The target was a bacterial four helix bundle protein.

Target sequence: MHNLRKLDVYAKELEVVGEVYKLTKGFPKEELFGLTSQLRRAVTSVVLNIAEGSGCGSDKEFLKFLSCALRSKHEVTACLGIALKLGYTNKETIKKLESNLEEISSMIIGLGRSLRKKV

Starting nanobody, numbered sequentially along the chain rather than by an antibody scheme: QVQLQESGGGLVQAGGSLRLSCAASGSISGNYLMTWYRQAPGKQREWVATMSINGVTEYASSVEGRFTLSRDNAKNTVYLQMNSLKPEDTAVYYCNLRKRLREYWGQGTQVTVSS

Here is the predicted structure of the unmutated complex.
């Protein structure tokens, strides 16, 4: 049960990483080391925190990595807001990406709640 | 100042094809988002497709696989190739150009698909 939920959110976040890399290919080249880099780093940090936390031997450590993953997801959301404001994308183009990010947030929160009940 | 002119609309039978053009004139760099929207009578404007600043394309699910964007940078023109047209594709099609905080709209071109 634990490993299955972990695998589902990990696989879902990998899909989101691909979507962000495709989206950011459309950003202006002058953003390569700016918003593009920040957004790509934030979205990969979500998946890396989930993976690293899943490898910990304790639920308390896993919870810490899930918290970091959630904070990184908020950074992704903020970067998307900046991209919208600057005219690099539009709401229609990122609609599915935003929906997937919220689903991942719900998965992270639910997993954290389950882990806290065992501690 | 930027001016947008759509062309290529018209009447076509279901299953047919049309190619819409959106030509941008005036002083413009190549750093802009170009988007097609459509609006049927009595309905809200619907997003159709977007071409990003670097030419990456995204499509609404209702048109994906049937519509294709392309760009001629020398002419500052974006094309929407519409294949396998359906009566529900009937609408006024508008092109939209967004560059940073500025947004420009064309006047629209009518596409009518008869059954």
């Amino acid at each position: 049960m634990h490993n299955l939920r972990k695998l589902d959110v990990y696989a879902k976040e990998l899909e989101v990483v691909g979507e962000v890399y495709k989206l950011t290919k459309g950003f202006p080249k002058e953003e390569l080391f700016g918003l593009t880099s920040q957004l790509r780093r934030a979205v990969t940090s979500v998946v890396l925190n989930i993976a690293e936390g899943s490898g910990c031997g304790s639920d308390k450590e896993f919870l810490k990595f899930l918290s970091c993953a959630l904070r990184s997801k908020h950074e992704v959301t903020a970067c998307l807001g900046i991209a919208l404001k600057l005219g690099y994308t539009n709401k229609e183009t990122i609609k599915k990406l935003e929906s997937n990010l919220e689903e991942i947030s719900s998965m992270i929160i639910g997993l954290g709640r389950s882990l806290r009940k065992k501690v | 100042q930027v001016q947008l002119q759509e062309s290529g609309g018209g009447l076509v039978q279901a299953g047919g094809s049309l190619r819409l053009s959106c030509a941008a004139s005036g002083s413009i760099s190549g750093n802009y988002l170009m988007t097609w929207y459509r609006q049927a009578p009595g309905k809200q404007r619907e997003w159709v497709a977007t071409m990003s600043i670097n030419g990456v394309t995204e499509y609404a699910s209702s048109v994906e696989g049937r519509f294709t964007l392309s760009r001629d940078n020398a002419k500052n023109t974006v094309y929407l190739q519409m294949n396998s047209l359906k009566p529900e594709d009937t609408a006024v099609y508008y092109c939209n150009l967004r560059k940073r905080l500025r947004e420009y709209w064309g006047q629209g071109t009518q596409v009518t698909v008869s059954s």

All structures and binding changes were computed rather than measured, and reflect how a structure prediction model judged each variant's interface.

Carrying T35V in CDR1, the binder was predicted to attach to the target about as firmly as the starting design, which remained the baseline. The threonine had formed a hydrogen bond with target N90, whereas valine, similar in shape but without a hydroxyl, only grazed it. Binder T50 meanwhile gained a hydrogen bond to target T93, which may have offset the loss.

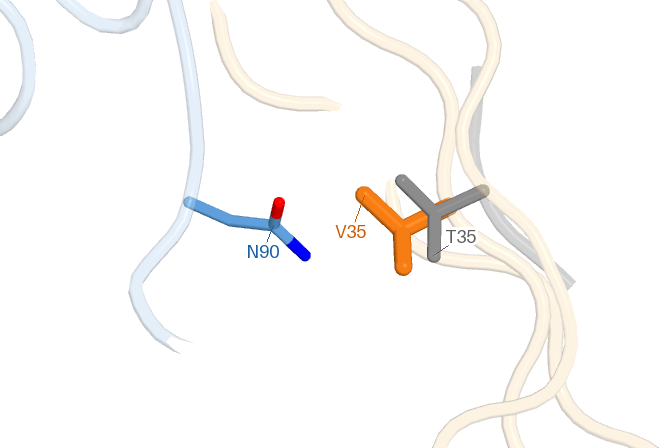
T35V beside target N90, with the old side chain in gray, the new one in orange and the target's residues in blue. Only one of the repeated predictions is pictured each time, with dashes for its possible hydrogen bonds; only those that persist from model to model count as bonds in the text.

The CDR3 edit R100G improved predicted affinity, and this mutant became the baseline. Arginine and glycine alike made only glancing contact with target K85, L86 and G87, so the contacts did not explain the gain. Removing a positive charge near target K85, or giving the loop more freedom to turn, might have contributed.

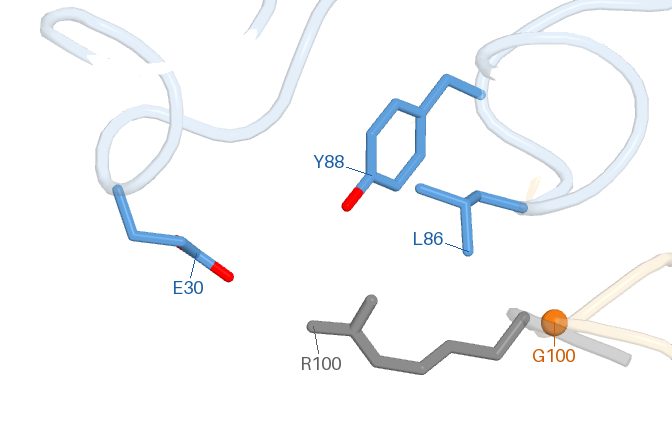
R100G with target E30, L86 and Y88.

In CDR2, N54W seemed to hurt predicted binding severely and was discarded. The asparagine had hydrogen bonded to the backbone of target K25 and rested against target G26. With tryptophan, the binder could not be placed reliably on the target. A plausible inference was that a site so close to the target's main chain could not accommodate a large indole ring.

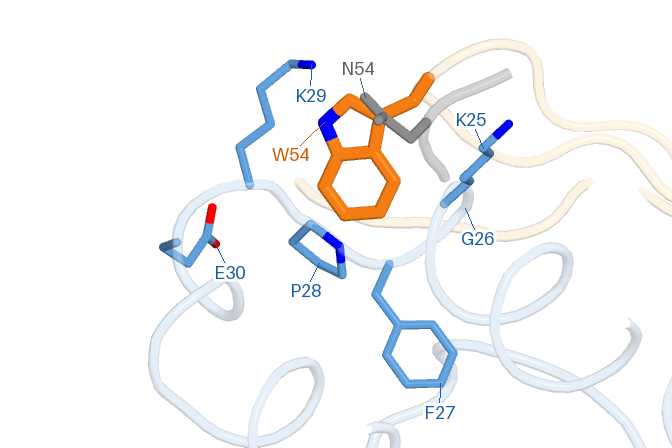
N54W laid onto the earlier design's pose, with target residues K25 to E30.

The binder with R98W in CDR3 was expected to bind less avidly than the baseline, and the edit was dropped. The arginine had donated a hydrogen bond to the backbone of target L84 and lain against target G87, while the mutant's binding position was uncertain. A long, flexible arginine is well suited to reaching the carbonyls exposed at the end of a helix, a role that rigid tryptophan probably could not fill.

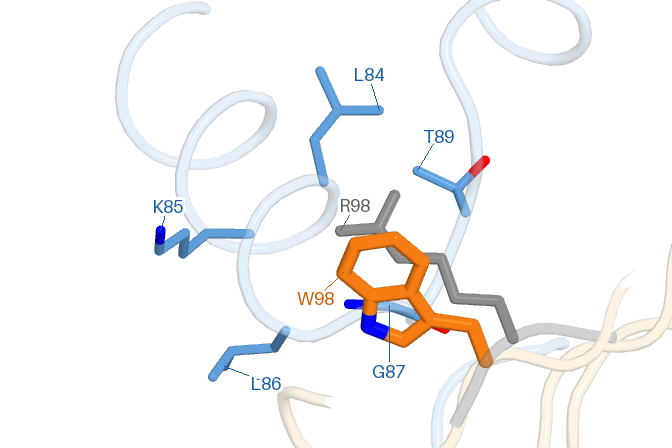
R98W with target L84, K85, L86, G87 and T89.

With E58F in CDR2, the binder was predicted to attach far more firmly, and the edit was carried forward. The glutamate had formed a salt bridge with target K22 and contacted target T93. Phenylalanine gave up the salt bridge but nestled against both residues and also reached target L23. The leucine, the threonine's methyl group and the hydrocarbon stem of the lysine offer a nonpolar surface, and covering it was probably worth more than a charge pair competing with water.

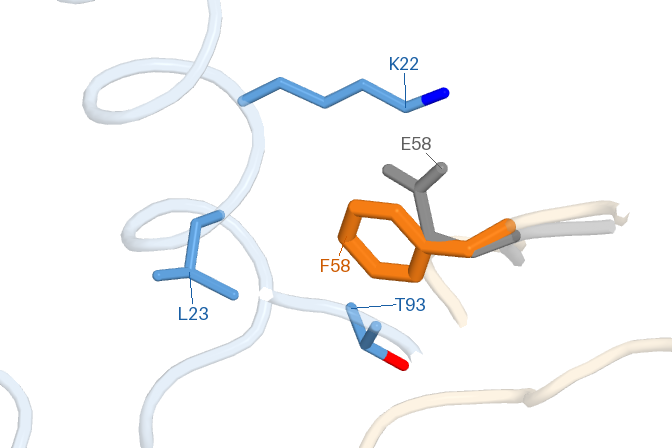
E58F with target K22, L23 and T93.

The CDR1 edit L33F greatly weakened predicted affinity and was not kept. Leucine had lain against target Y88 and T89, and phenylalanine retained both while adding target N90. Elsewhere, however, binder T35 lost its hydrogen bond to target N90, binder I53 lost contact with target Y88, and binder N31 parted from target P28. The larger ring appeared to fit only by displacing its neighbours.

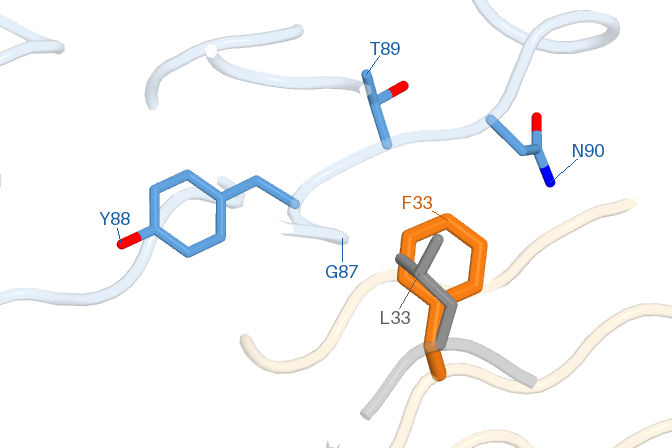
L33F with target G87, Y88, T89 and N90.

The paired edits N54G/K99R, in CDR2 and CDR3 respectively, seemed to help predicted binding, and the double mutant became the baseline. Glycine at position 54 gave up the asparagine's hydrogen bonds to the backbone of target K25 and F27, but kept the main-chain hydrogen bond with target G26. Neither lysine nor arginine at position 99 engaged the target consistently, and binder N31 lost its contact with target P28. A smaller residue may have eased the approach of CDR2, but neither edit was tested alone, so neither could be credited with the gain.

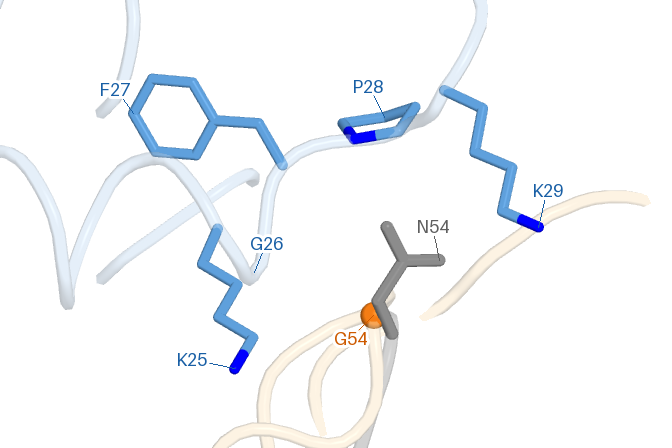
N54G with target K25, G26, F27, P28 and K29.

The mutant with S52K in CDR2 was expected to bind far less avidly than the baseline and was set aside. The small serine had sat against target G26, and with lysine no dependable arrangement of the complex emerged. Because glycine has no side chain, the chains can approach closely here, which probably left little room for a long, charged residue.

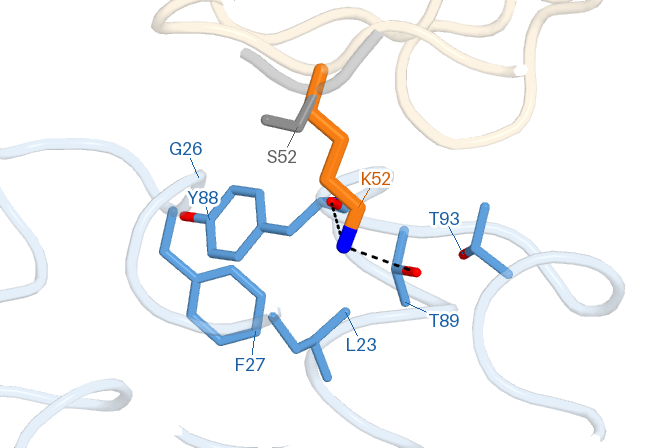
S52K with target L23, G26, F27, Y88, T89 and T93.

Carrying T57K in CDR2, the binder was predicted to attach with about equal firmness, so the baseline stood. Both threonine and lysine merely brushed target K22, and the loss of a contact between binder W47 and target T93 had no evident cost. The side chain probably faced mostly into solvent, where a charge is easily tolerated.

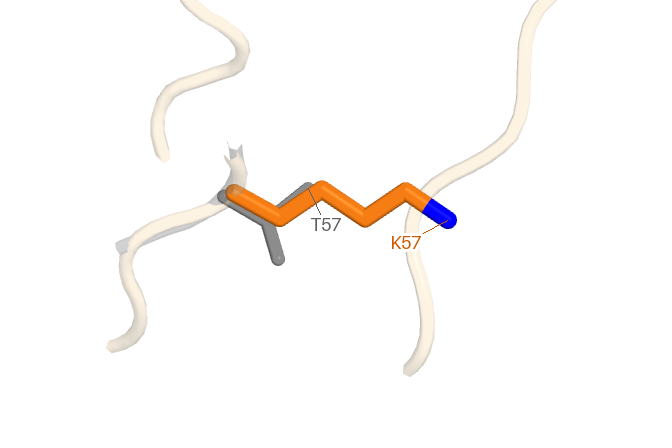
T57K, with no target residue close enough to be drawn.

The CDR1 edit L33A sharply reduced predicted affinity and was rejected. In this baseline the leucine rested on target T89 and N90, whereas alanine made no lasting contact. The hydrogen bonds from binder T35 to target N90 and from binder R98 to the backbone of target L84 also disappeared, as did the contact of binder Y37 with target E92. Taken with L33F, this suggested that leucine filled a space of particular size and thereby held the surrounding contacts in register.

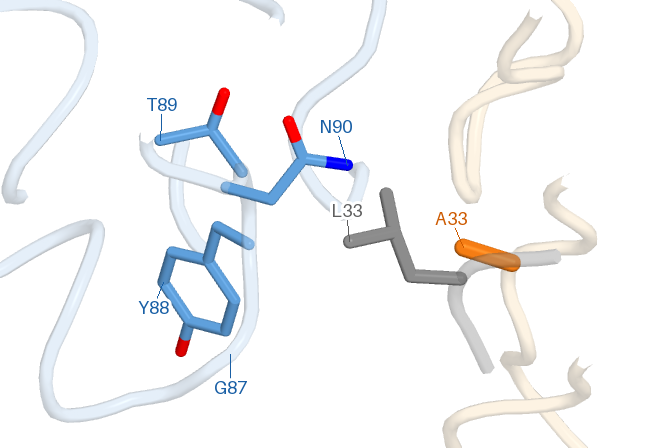
L33A with target G87, Y88, T89 and N90.

In CDR2, S52G seemed to do great harm to predicted binding, and the serine was retained. Glycine scarcely reached target G26, against which serine had fitted, and binder R98 lost its hydrogen bond to the backbone of target L84. Since lysine had also fared badly, the position appeared to need a small side chain, enough to meet the target and perhaps steady the loop without crowding it.

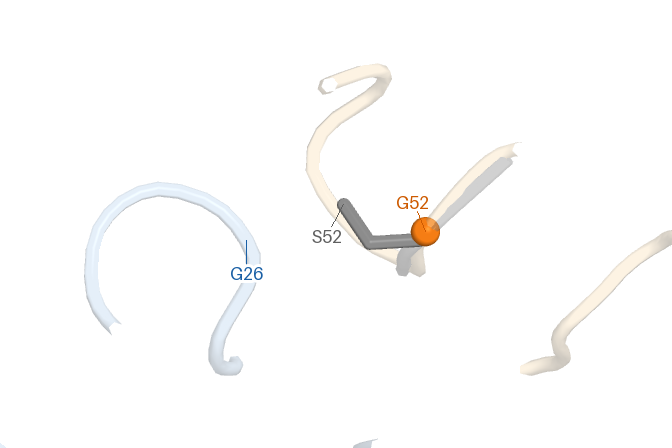
S52G with target G26.

The binder with G54E/G100D, in CDR2 and CDR3, was expected to bind much less avidly than the baseline, and both edits were abandoned. Binder G54 had shared a main-chain hydrogen bond with target G26, and binder G100 had lightly touched target K85, L86 and G87. The double mutant could not be positioned with confidence. Either carboxylate might have been unfavourable near the target's backbone carbonyls, or the loops might have needed their flexibility, but the two edits could not be separated.

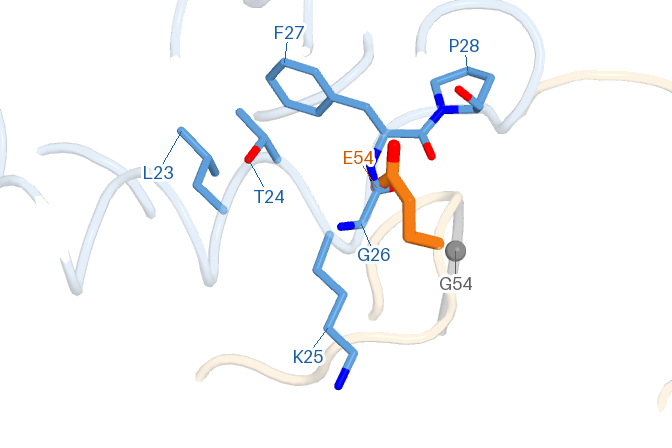
G54E laid onto the earlier design's pose, with target residues L23 to P28.

With I53L in CDR2, the binder was predicted to attach less firmly, and the baseline was unchanged. Leucine met the same nonpolar partners as isoleucine, target P28 and Y88. However, binder Y37 lost contact with target E92, and binder R98 no longer hydrogen bonded to the backbone of target L84. Moving the side chain's branch point may have shifted how the whole binder sat, which would mean that shape mattered here as well as hydrophobicity.

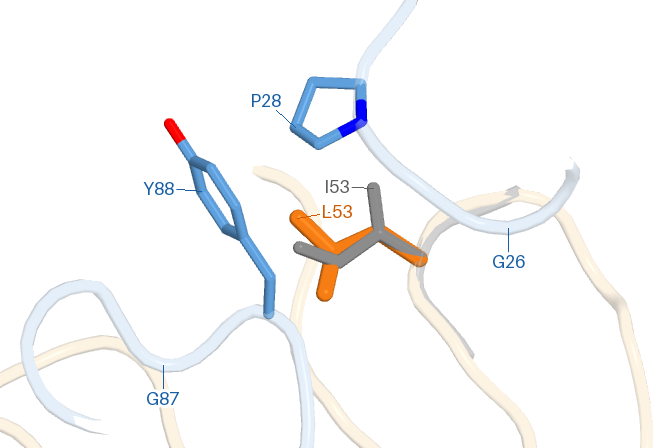
I53L with target G26, P28, G87 and Y88.

The CDR1 edit N31S left predicted affinity essentially as it was and was not adopted. Neither asparagine nor serine was in regular contact with the target, so exchanging one small polar residue for another presumably altered little that the target encountered.

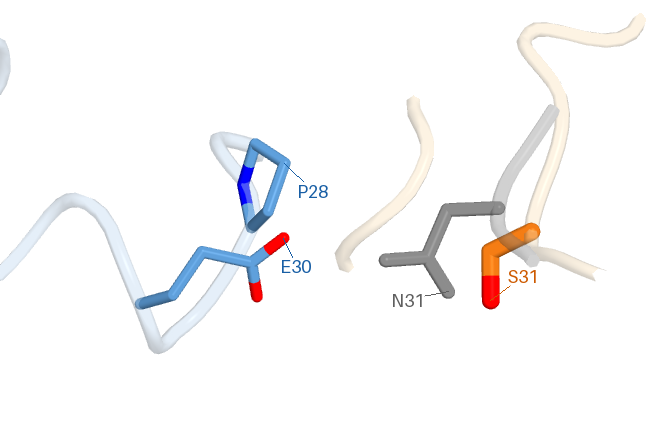
N31S with target P28 and E30.

Also in CDR1, L33Q seemed to hurt predicted binding, and leucine stayed in place. Glutamine preserved the leucine's contacts with target T89 and N90 and added hydrogen bonds to the backbone of target G87, T89 and N90 and to the N90 side chain, while binder W47 lost contact with target T93. The new bonds may not have repaid the cost of stripping water from the amide. The decline was milder than with phenylalanine or alanine, consistent with glutamine being nearer to leucine in size.

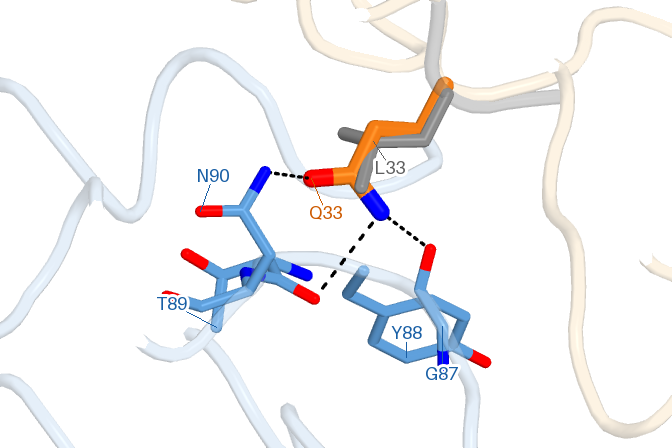
L33Q with target G87, Y88, T89 and N90.

The mutant with G54A in CDR2 was expected to bind about as avidly as the baseline, which was therefore kept. Alanine preserved the main-chain hydrogen bond with target G26 and added some packing against that residue. A methyl group was thus tolerated where tryptophan had not been, suggesting that a small residue, and not glycine specifically, suited the position.

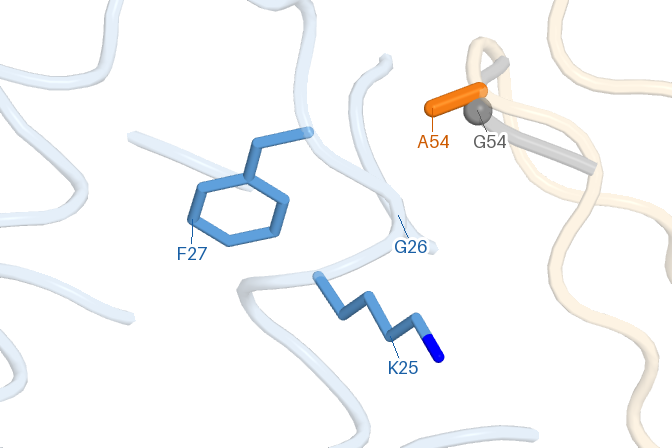
G54A with target K25, G26 and F27.

The best design overall carried N54G/E58F/K99R/R100G. It was predicted to bind far better than the starting nanobody, and its interface was modelled with confidence.

Final sequence: QVQLQESGGGLVQAGGSLRLSCAASGSISGNYLMTWYRQAPGKQREWVATMSIGGVTFYASSVEGRFTLSRDNAKNTVYLQMNSLKPEDTAVYYCNLRRGLREYWGQGTQVTVSS

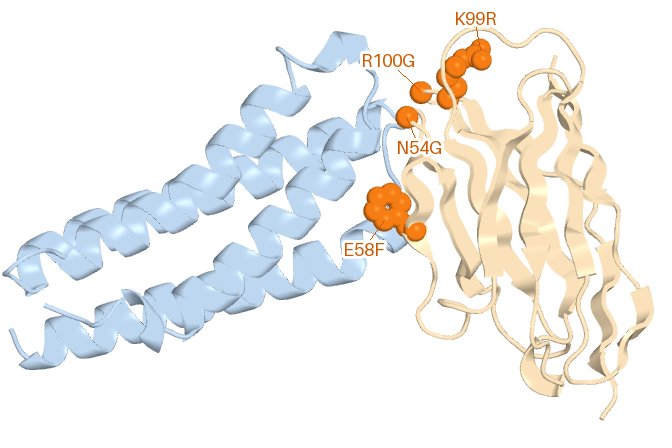
The final complex, with the target in pale blue, the binder in pale orange and the side chains that differ from the start as orange spheres.

For this target, the predictions favoured a binder fitted closely to two stretches, target K22 to P28 and target L84 to T93. The clearest gain came from an aromatic ring at binder position 58, covering target K22, L23 and T93 in place of a salt bridge. Around target G26 they favoured small residues, with serine at binder position 52 and glycine or alanine at 54. Isoleucine was preferred at binder position 53 against target P28 and Y88, leucine at 33 against target T89 and N90, and arginine at 98 to reach the backbone of target L84. Glycine was preferred to arginine at binder position 100.

Binder T35 and T50 hydrogen bonded to target N90, although valine was tolerated at 35, and peripheral positions 31 and 57 accepted the edits tried. Binder Y37, W47, V56 and L101 completed the interface but were never varied. The predictions argued against tryptophan at binder positions 54 and 98, lysine or glycine at 52, acidic residues at 54 and 100 together, and a larger, smaller or polar replacement for the leucine at 33. Added contacts at a single residue were a poor guide to predicted binding, and edits that disturbed several contacts elsewhere in the interface were disfavoured.